Researcher: The target is the sulfurtransferase TusA from Pseudomonadota: MNIDKELDARGLSCPLPILRTKKILSDMTSGQLLKVVATDSGAPKDMQAFANQTGHELVNHSEANGEYTFVFKKK

The starting nanobody, numbered sequentially along its chain, is: EVQLVESGGGLVQPGRSLTLSCAASGSTSRILGDGWYRQAPGKQRELVAAIDDDYTFYADSVKGRFTISRDNAKNSIYLQMNSLRPEDTALYYCARWFDDPSGLPYWGQGTQVTVSS

Co-folded model of the target and the binder:
């Protein structure tokens, strides 16, 4: 999996992980992949809702040791 | 200098509606998004709603009752509050985030909403 951009959103509370994810995706081209790492417990729900509202694809996400990792594909 | 001024608060009966307004001034360059927070006596400040161009967020406690909107031409942010309940009583703050490393928003002074029969 070739990641085009990364965002470290650890330590950020809602809504910042989403707002920064949106900002980075706005500068990307269709099909590119963005990896986001977050620690906010609401992030999995928020990121899924964000993908649903915007049309960007949440390719996968994982959780380990209090960290959530999301991979978005720019629509 | 960025300034945020809230208005529209007041005393209303349960079940009624209010519209809060936030007039922003100063630079509009690199705005990430805007939001509304509230703080009831003895409680921590909590996020109520947030908005940018493509995305809205609502706390579960207000989902379906409150609507955030933004008028970029007037540099204003709004919160339509319907079906108000006593637990919505709080000081409501407008917030604006910019694209900078701090992650800190600018805050207004707040407008009081009191829902009481």
């Amino acid at each position: 999996m070739n990641i085009d951009k990364e965002l470290d959103a650890r330590g950020l509370s809602c809504p910042l992980p989403i707002l920064r994810t949106k900002k980075i995706l706005s500068d990307m081209t269709s099909g590119q992949l963005l990896k986001v790492v977050a620690t906010d417990s609401g992030a999995p729900k928020d990121m899924q809702a964000f993908a649903n509202q915007t049309g960007h694809e949440l390719v996968n996400h994982s959780e380990a040791n209090g960290e959530y990792t999301f991979v978005f594909k720019k629509k | 200098e960025v300034q945020l001024v809230e208005s529209g608060g007041g005393l209303v009966q349960p079940g009624r509606s209010l519209t809060l307004s936030c007039a922003a001034s100063g630079s509009t360059s690199r705005i990430l998004g805007d939001g509304w927070y509230r703080q009831a006596p003895g409680k921590q400040r909590e996020l109520v709603a947030a908005i940018d161009d493509d995305y809205t967020f609502y706390a579960d406690s207000v989902k379906g009752r409150f609507t955030i909107s933004r008028d970029n031409a007037k540099n204003s942010i709004y919160l339509q509050m319907n079906s108000l309940r006593p637990e919505d009583t709080a000081l409501y703050y407008c917030a604006r985030w910019f694209d900078d490393p701090s992650g800190l928003p600018y805050w207004g002074q707040g407008t009081q909403v009191t829902v009481s029969s």

Modeller: Every structure and every effect on binding described here comes from computation, not from measurement.

Researcher: What does Y55A+S102Y do to the binder?

Modeller: It gives a large predicted loss. In CDR2, Y55 lies against target I18, F50 and Q53, while S102 in CDR3 only grazes target R20. The mutant cannot be placed reliably on the target. Losing the aromatic ring at 55 is a plausible cause, but this pair cannot separate the two substitutions.

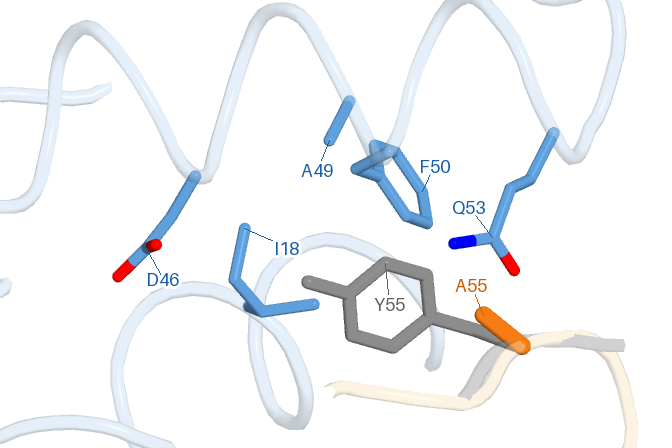
Y55A is laid onto the earlier pose, with the old side chain gray, the new one orange and target I18, D46, A49, F50 and Q53 blue. The close-ups each come from a single predicted structure, whose polar contacts are dashed; only those that persist from model to model count as bonds in the text.

Researcher: What about F57K, also in CDR2?

Modeller: That is expected to enhance affinity, and it becomes the incumbent. F57 touches target C14. Lysine keeps that contact and adds a salt bridge to target D46, probably because its long chain can pack while delivering a positive charge. Nearby, the bridge to target K22 passes from binder D54 to D53, and binder R30 comes up against the like-charged target K23.

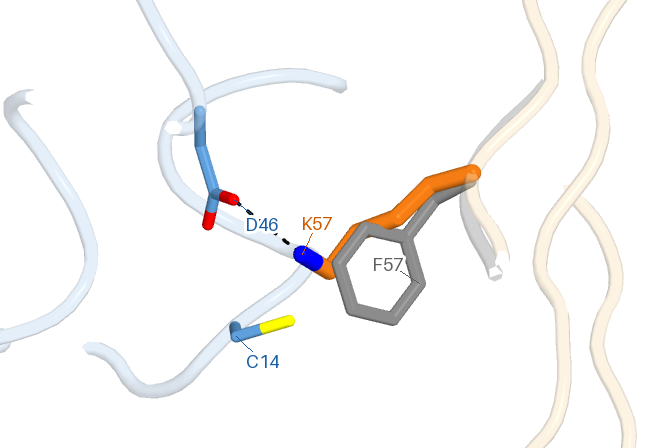
F57K is shown with target C14 and D46.

Researcher: With K57 in place, how does Y55T fare?

Modeller: It is expected to hurt badly. In the incumbent, Y55 contacts target I18, K22, F50 and Q53, whereas the threonine mutant has no dependable binding arrangement. Threonine retains a hydroxyl but is presumably too short to cover that patch.

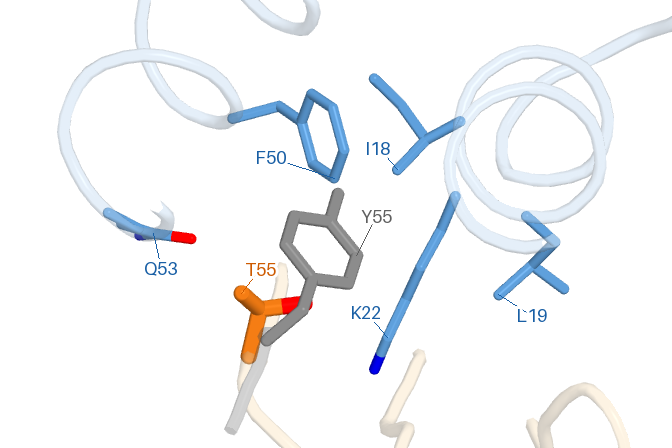
Y55T appears beside target I18, L19, K22, F50 and Q53.

Researcher: And D53G, in the same loop?

Modeller: A predicted gain, so G53 joins K57 in the incumbent. D53 forms a salt bridge with target K22, and glycine makes no lasting contact. However, binder D54 takes the bridge back, and binder R30 no longer sits against target K23. Easing that repulsion while keeping a bridge may explain the gain, even though Y55 loses touch with target Q53.

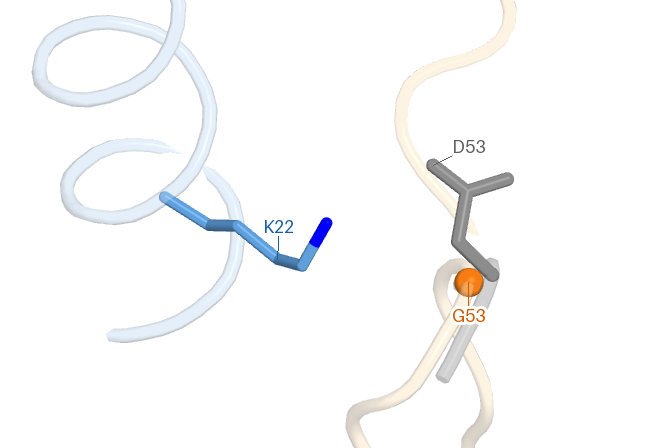
D53G is drawn with target K22.

Researcher: Does L32M in CDR1 change anything?

Modeller: Predicted affinity stays about level, and leucine remains. L32 rests on target L19 and K23. The more flexible methionine reaches target R20 as well, and binder P101 gains a backbone hydrogen bond to that arginine, but the additions bring no evident benefit.

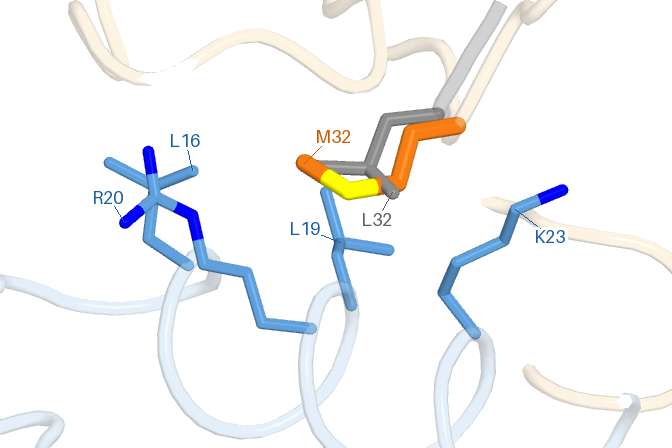
L32M is shown among target L16, L19, R20 and K23.

Researcher: What happens with Y55S?

Modeller: Affinity is expected to fall sharply. Tyrosine covers target I18, K22 and F50, but serine touches only target Q53, and the binder shifts position. A small polar group seems unable to replace the ring's broad hydrophobic face.

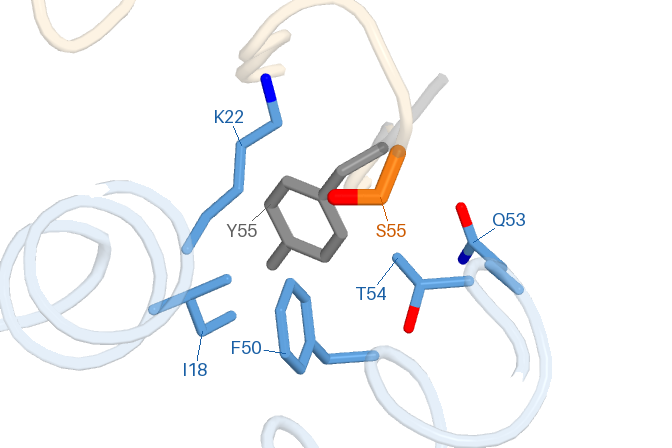
Y55S appears with target I18, K22, F50, Q53 and T54.

Researcher: And Y55A on its own?

Modeller: This too is a large predicted loss. Alanine contacts target F50 and Q53 but gives up I18 and K22. Removing the ring is therefore damaging without any change at binder position 102, and the shared weakness of alanine, serine and threonine appears to be their size.

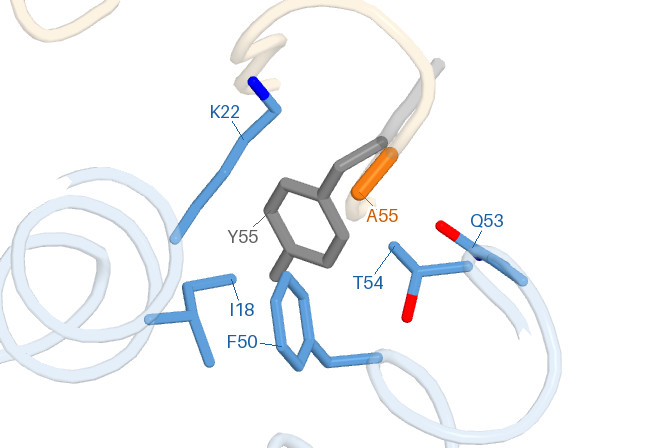
Y55A is drawn alongside target I18, K22, F50, Q53 and T54.

Researcher: How does L32I compare with the incumbent?

Modeller: It makes no real predicted difference and is not kept. Isoleucine meets target L19 and K23 just as leucine does. Together with the methionine result, this suggests that the position accepts similarly sized hydrophobic side chains of different shapes.

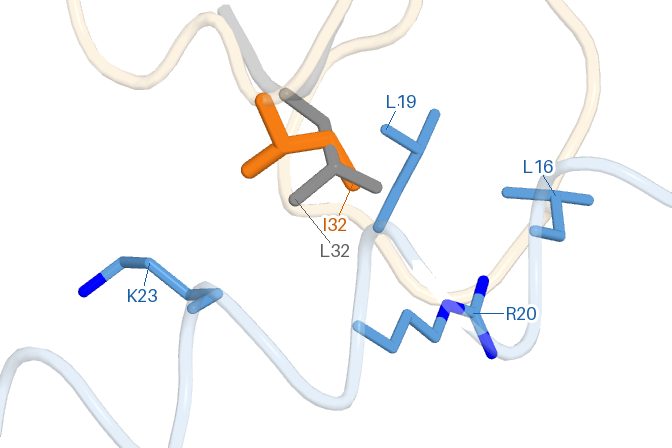
L32I is shown with target L16, L19, R20 and K23.

Researcher: What about D54E+D99W, spanning CDR2 and CDR3?

Modeller: The pair is expected to reduce affinity. E54 preserves the salt bridge to target K22 and also touches target T54. D99 only brushes target K23, whereas tryptophan lies against R20, K23 and I24. The added contacts do not explain the loss. Removing an acid near positive target residues might matter, but neither substitution is isolated.

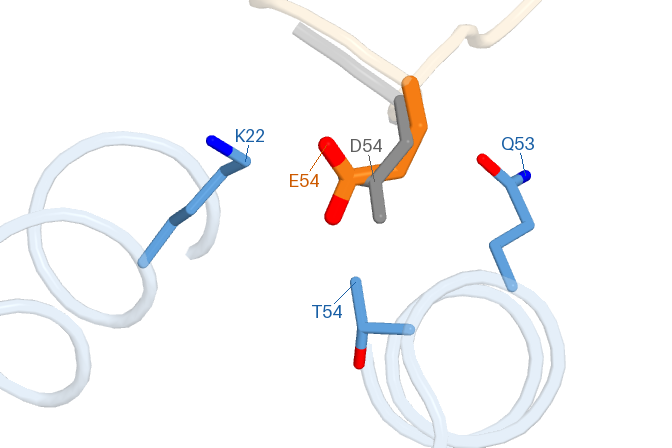
D54E appears beside target K22, Q53 and T54.

Researcher: And D54E+T56R?

Modeller: Modelled binding is essentially unchanged, so the incumbent stands. E54 again keeps target K22 and adds T54. Binder position 56 makes a backbone hydrogen bond to target Q53 with either threonine or arginine, which may be why it tolerates the swap. This points toward D99W as the trouble in the previous mutant, without proving it.

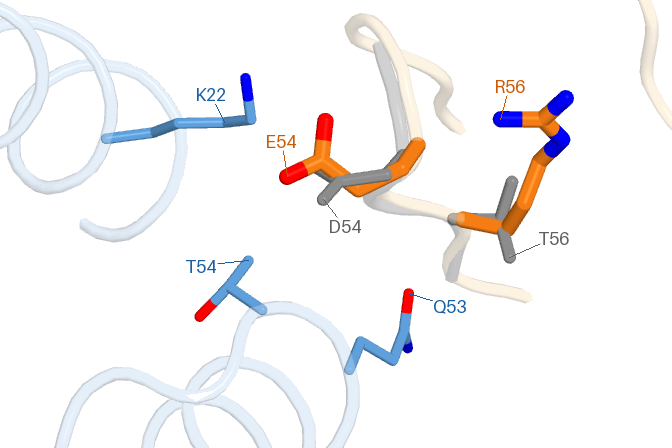
D54E+T56R is drawn with target K22, Q53 and T54.

Researcher: What does S102Y do alone?

Modeller: It is expected to hurt. Serine makes glancing contact with target R20, and tyrosine finds no steady partner. The contacts say little about why, though a bulky ring might disturb the shape of CDR3.

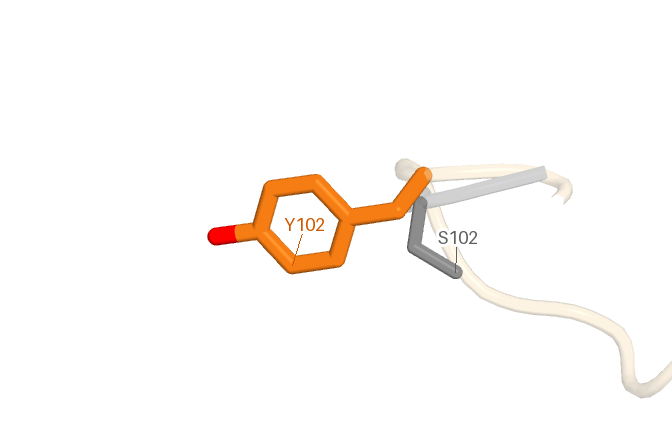
S102Y is shown with no target residue near enough to draw.

Researcher: How about A50V+D52I in CDR2?

Modeller: Together they are expected to help, and both enter the incumbent. Valine sits on target P15, as alanine does. Isoleucine keeps the aspartate's contacts with target L19 and K22 and adds I18. Larger nonpolar surfaces plausibly suit this hydrophobic patch, though neither substitution can be credited alone.

Other contacts rearrange too. Binder D99 gains a salt bridge to target K23, binder P101 a backbone hydrogen bond to target R20, and binder Y55 trades target K22 for A49. Meanwhile, binder D54 loses its bridge to target K22, and binder W97 leaves target L16.

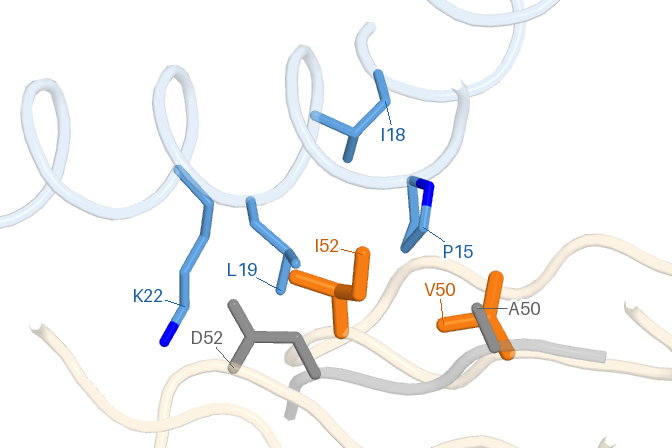
A50V+D52I appears with target P15, I18, L19 and K22.

Researcher: On that background, what is the effect of S102W?

Modeller: A predicted loss. Where serine skims target R20, tryptophan presses against R20 and I24, and binder P101 gains contacts with target L19 and R20. That extra packing does not account for the result. Since tyrosine also fares worse, large aromatics seem to fit this part of the loop poorly whether or not they reach the target.

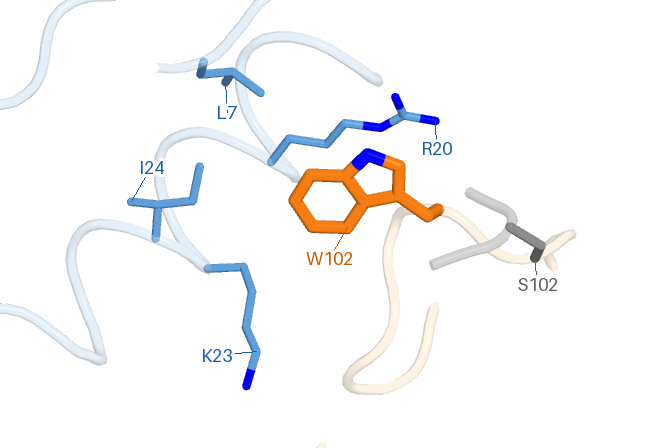
S102W is shown with the old binder laid onto the new pose, near target L7, R20, K23 and I24.

Researcher: And G103R, at the neighbouring position?

Modeller: It is predicted to be neutral, and glycine stays. G103 lies at the fringe of target L16 and R20, while arginine rests against L12 and L16. Any benefit from that packing may be offset by the cost of restraining a long, flexible side chain.

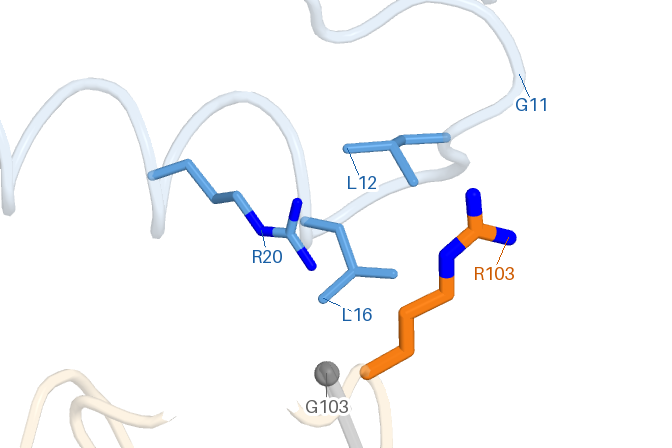
G103R is drawn beside target G11, L12, L16 and R20.

Researcher: What does V50I do?

Modeller: Expected affinity hardly moves, so valine is retained. Both side chains contact target P15, and isoleucine's extra carbon finds no new partner.

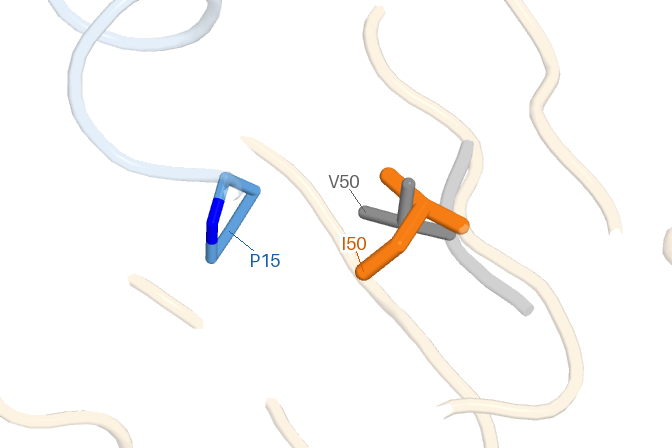
V50I appears with target P15.

Researcher: And K57H?

Modeller: That substitution is expected to reduce affinity. Histidine keeps the contact with target C14 but loses the salt bridge to D46, consistent with its being shorter and mostly uncharged at neutral pH. Binder L32 also loses target L19, and a new bridge from binder D60 to target K45 does not compensate. Lysine outperforms both phenylalanine and histidine here, which supports a role for its charge.

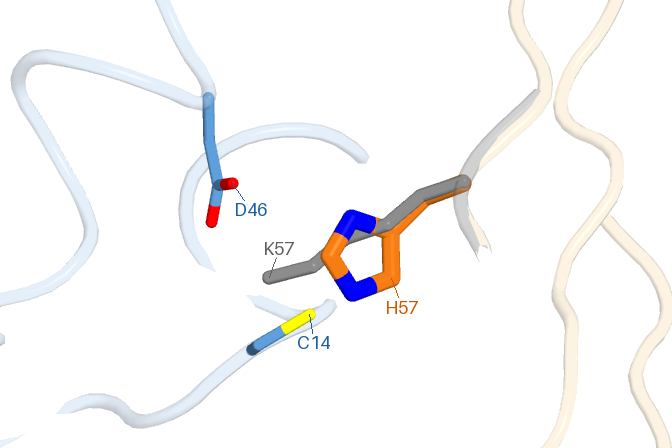
K57H is shown alongside target C14 and D46.

Researcher: Which design comes out best overall?

Modeller: The one carrying A50V+D52I+D53G+F57K, a large predicted gain over the start, with a confidently modelled interface. Its sequence is: EVQLVESGGGLVQPGRSLTLSCAASGSTSRILGDGWYRQAPGKQRELVAVIIGDYTKYADSVKGRFTISRDNAKNSIYLQMNSLRPEDTALYYCARWFDDPSGLPYWGQGTQVTVSS

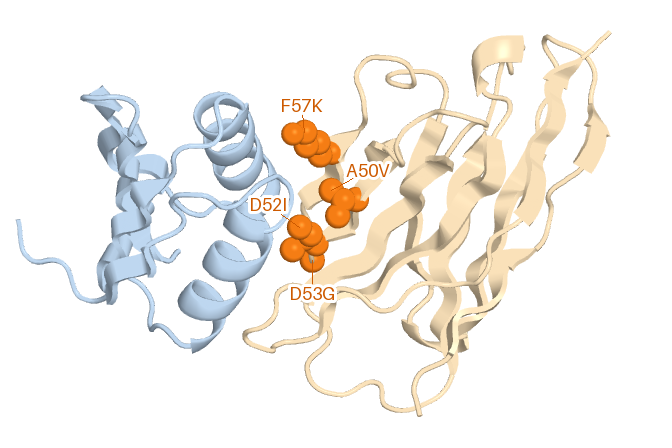
The whole final complex shows the target in pale blue and the binder in pale orange, with side chains that differ from the start as orange spheres.

Researcher: So what does this target want from a binder?

Modeller: The predictions favor a CDR2 that combines hydrophobic coverage with a well-placed positive charge. They favor tyrosine at 55, against target I18, A49, F50 and Q53, and lysine at 57, touching target C14 and pairing with D46. Valine or isoleucine at 50, together with isoleucine at 52, covers target P15, I18 and L19, and glycine is preferred to aspartate at 53.

Around that core, binder position 32 accepts leucine, isoleucine or methionine against target L19 and K23. Binder W97 lies on target P15 and L19, although no mutant tests it, and binder D99 pairs with target K23. Binder T56 and P101 supply backbone hydrogen bonds to target Q53 and R20, respectively.

The predictions argue most strongly against small side chains at binder position 55. They also disfavor giving up the charge at 57, placing large aromatics at 102 and, less certainly, putting tryptophan at 99. Matching the target's local chemistry appears to matter more than simply touching more of its surface.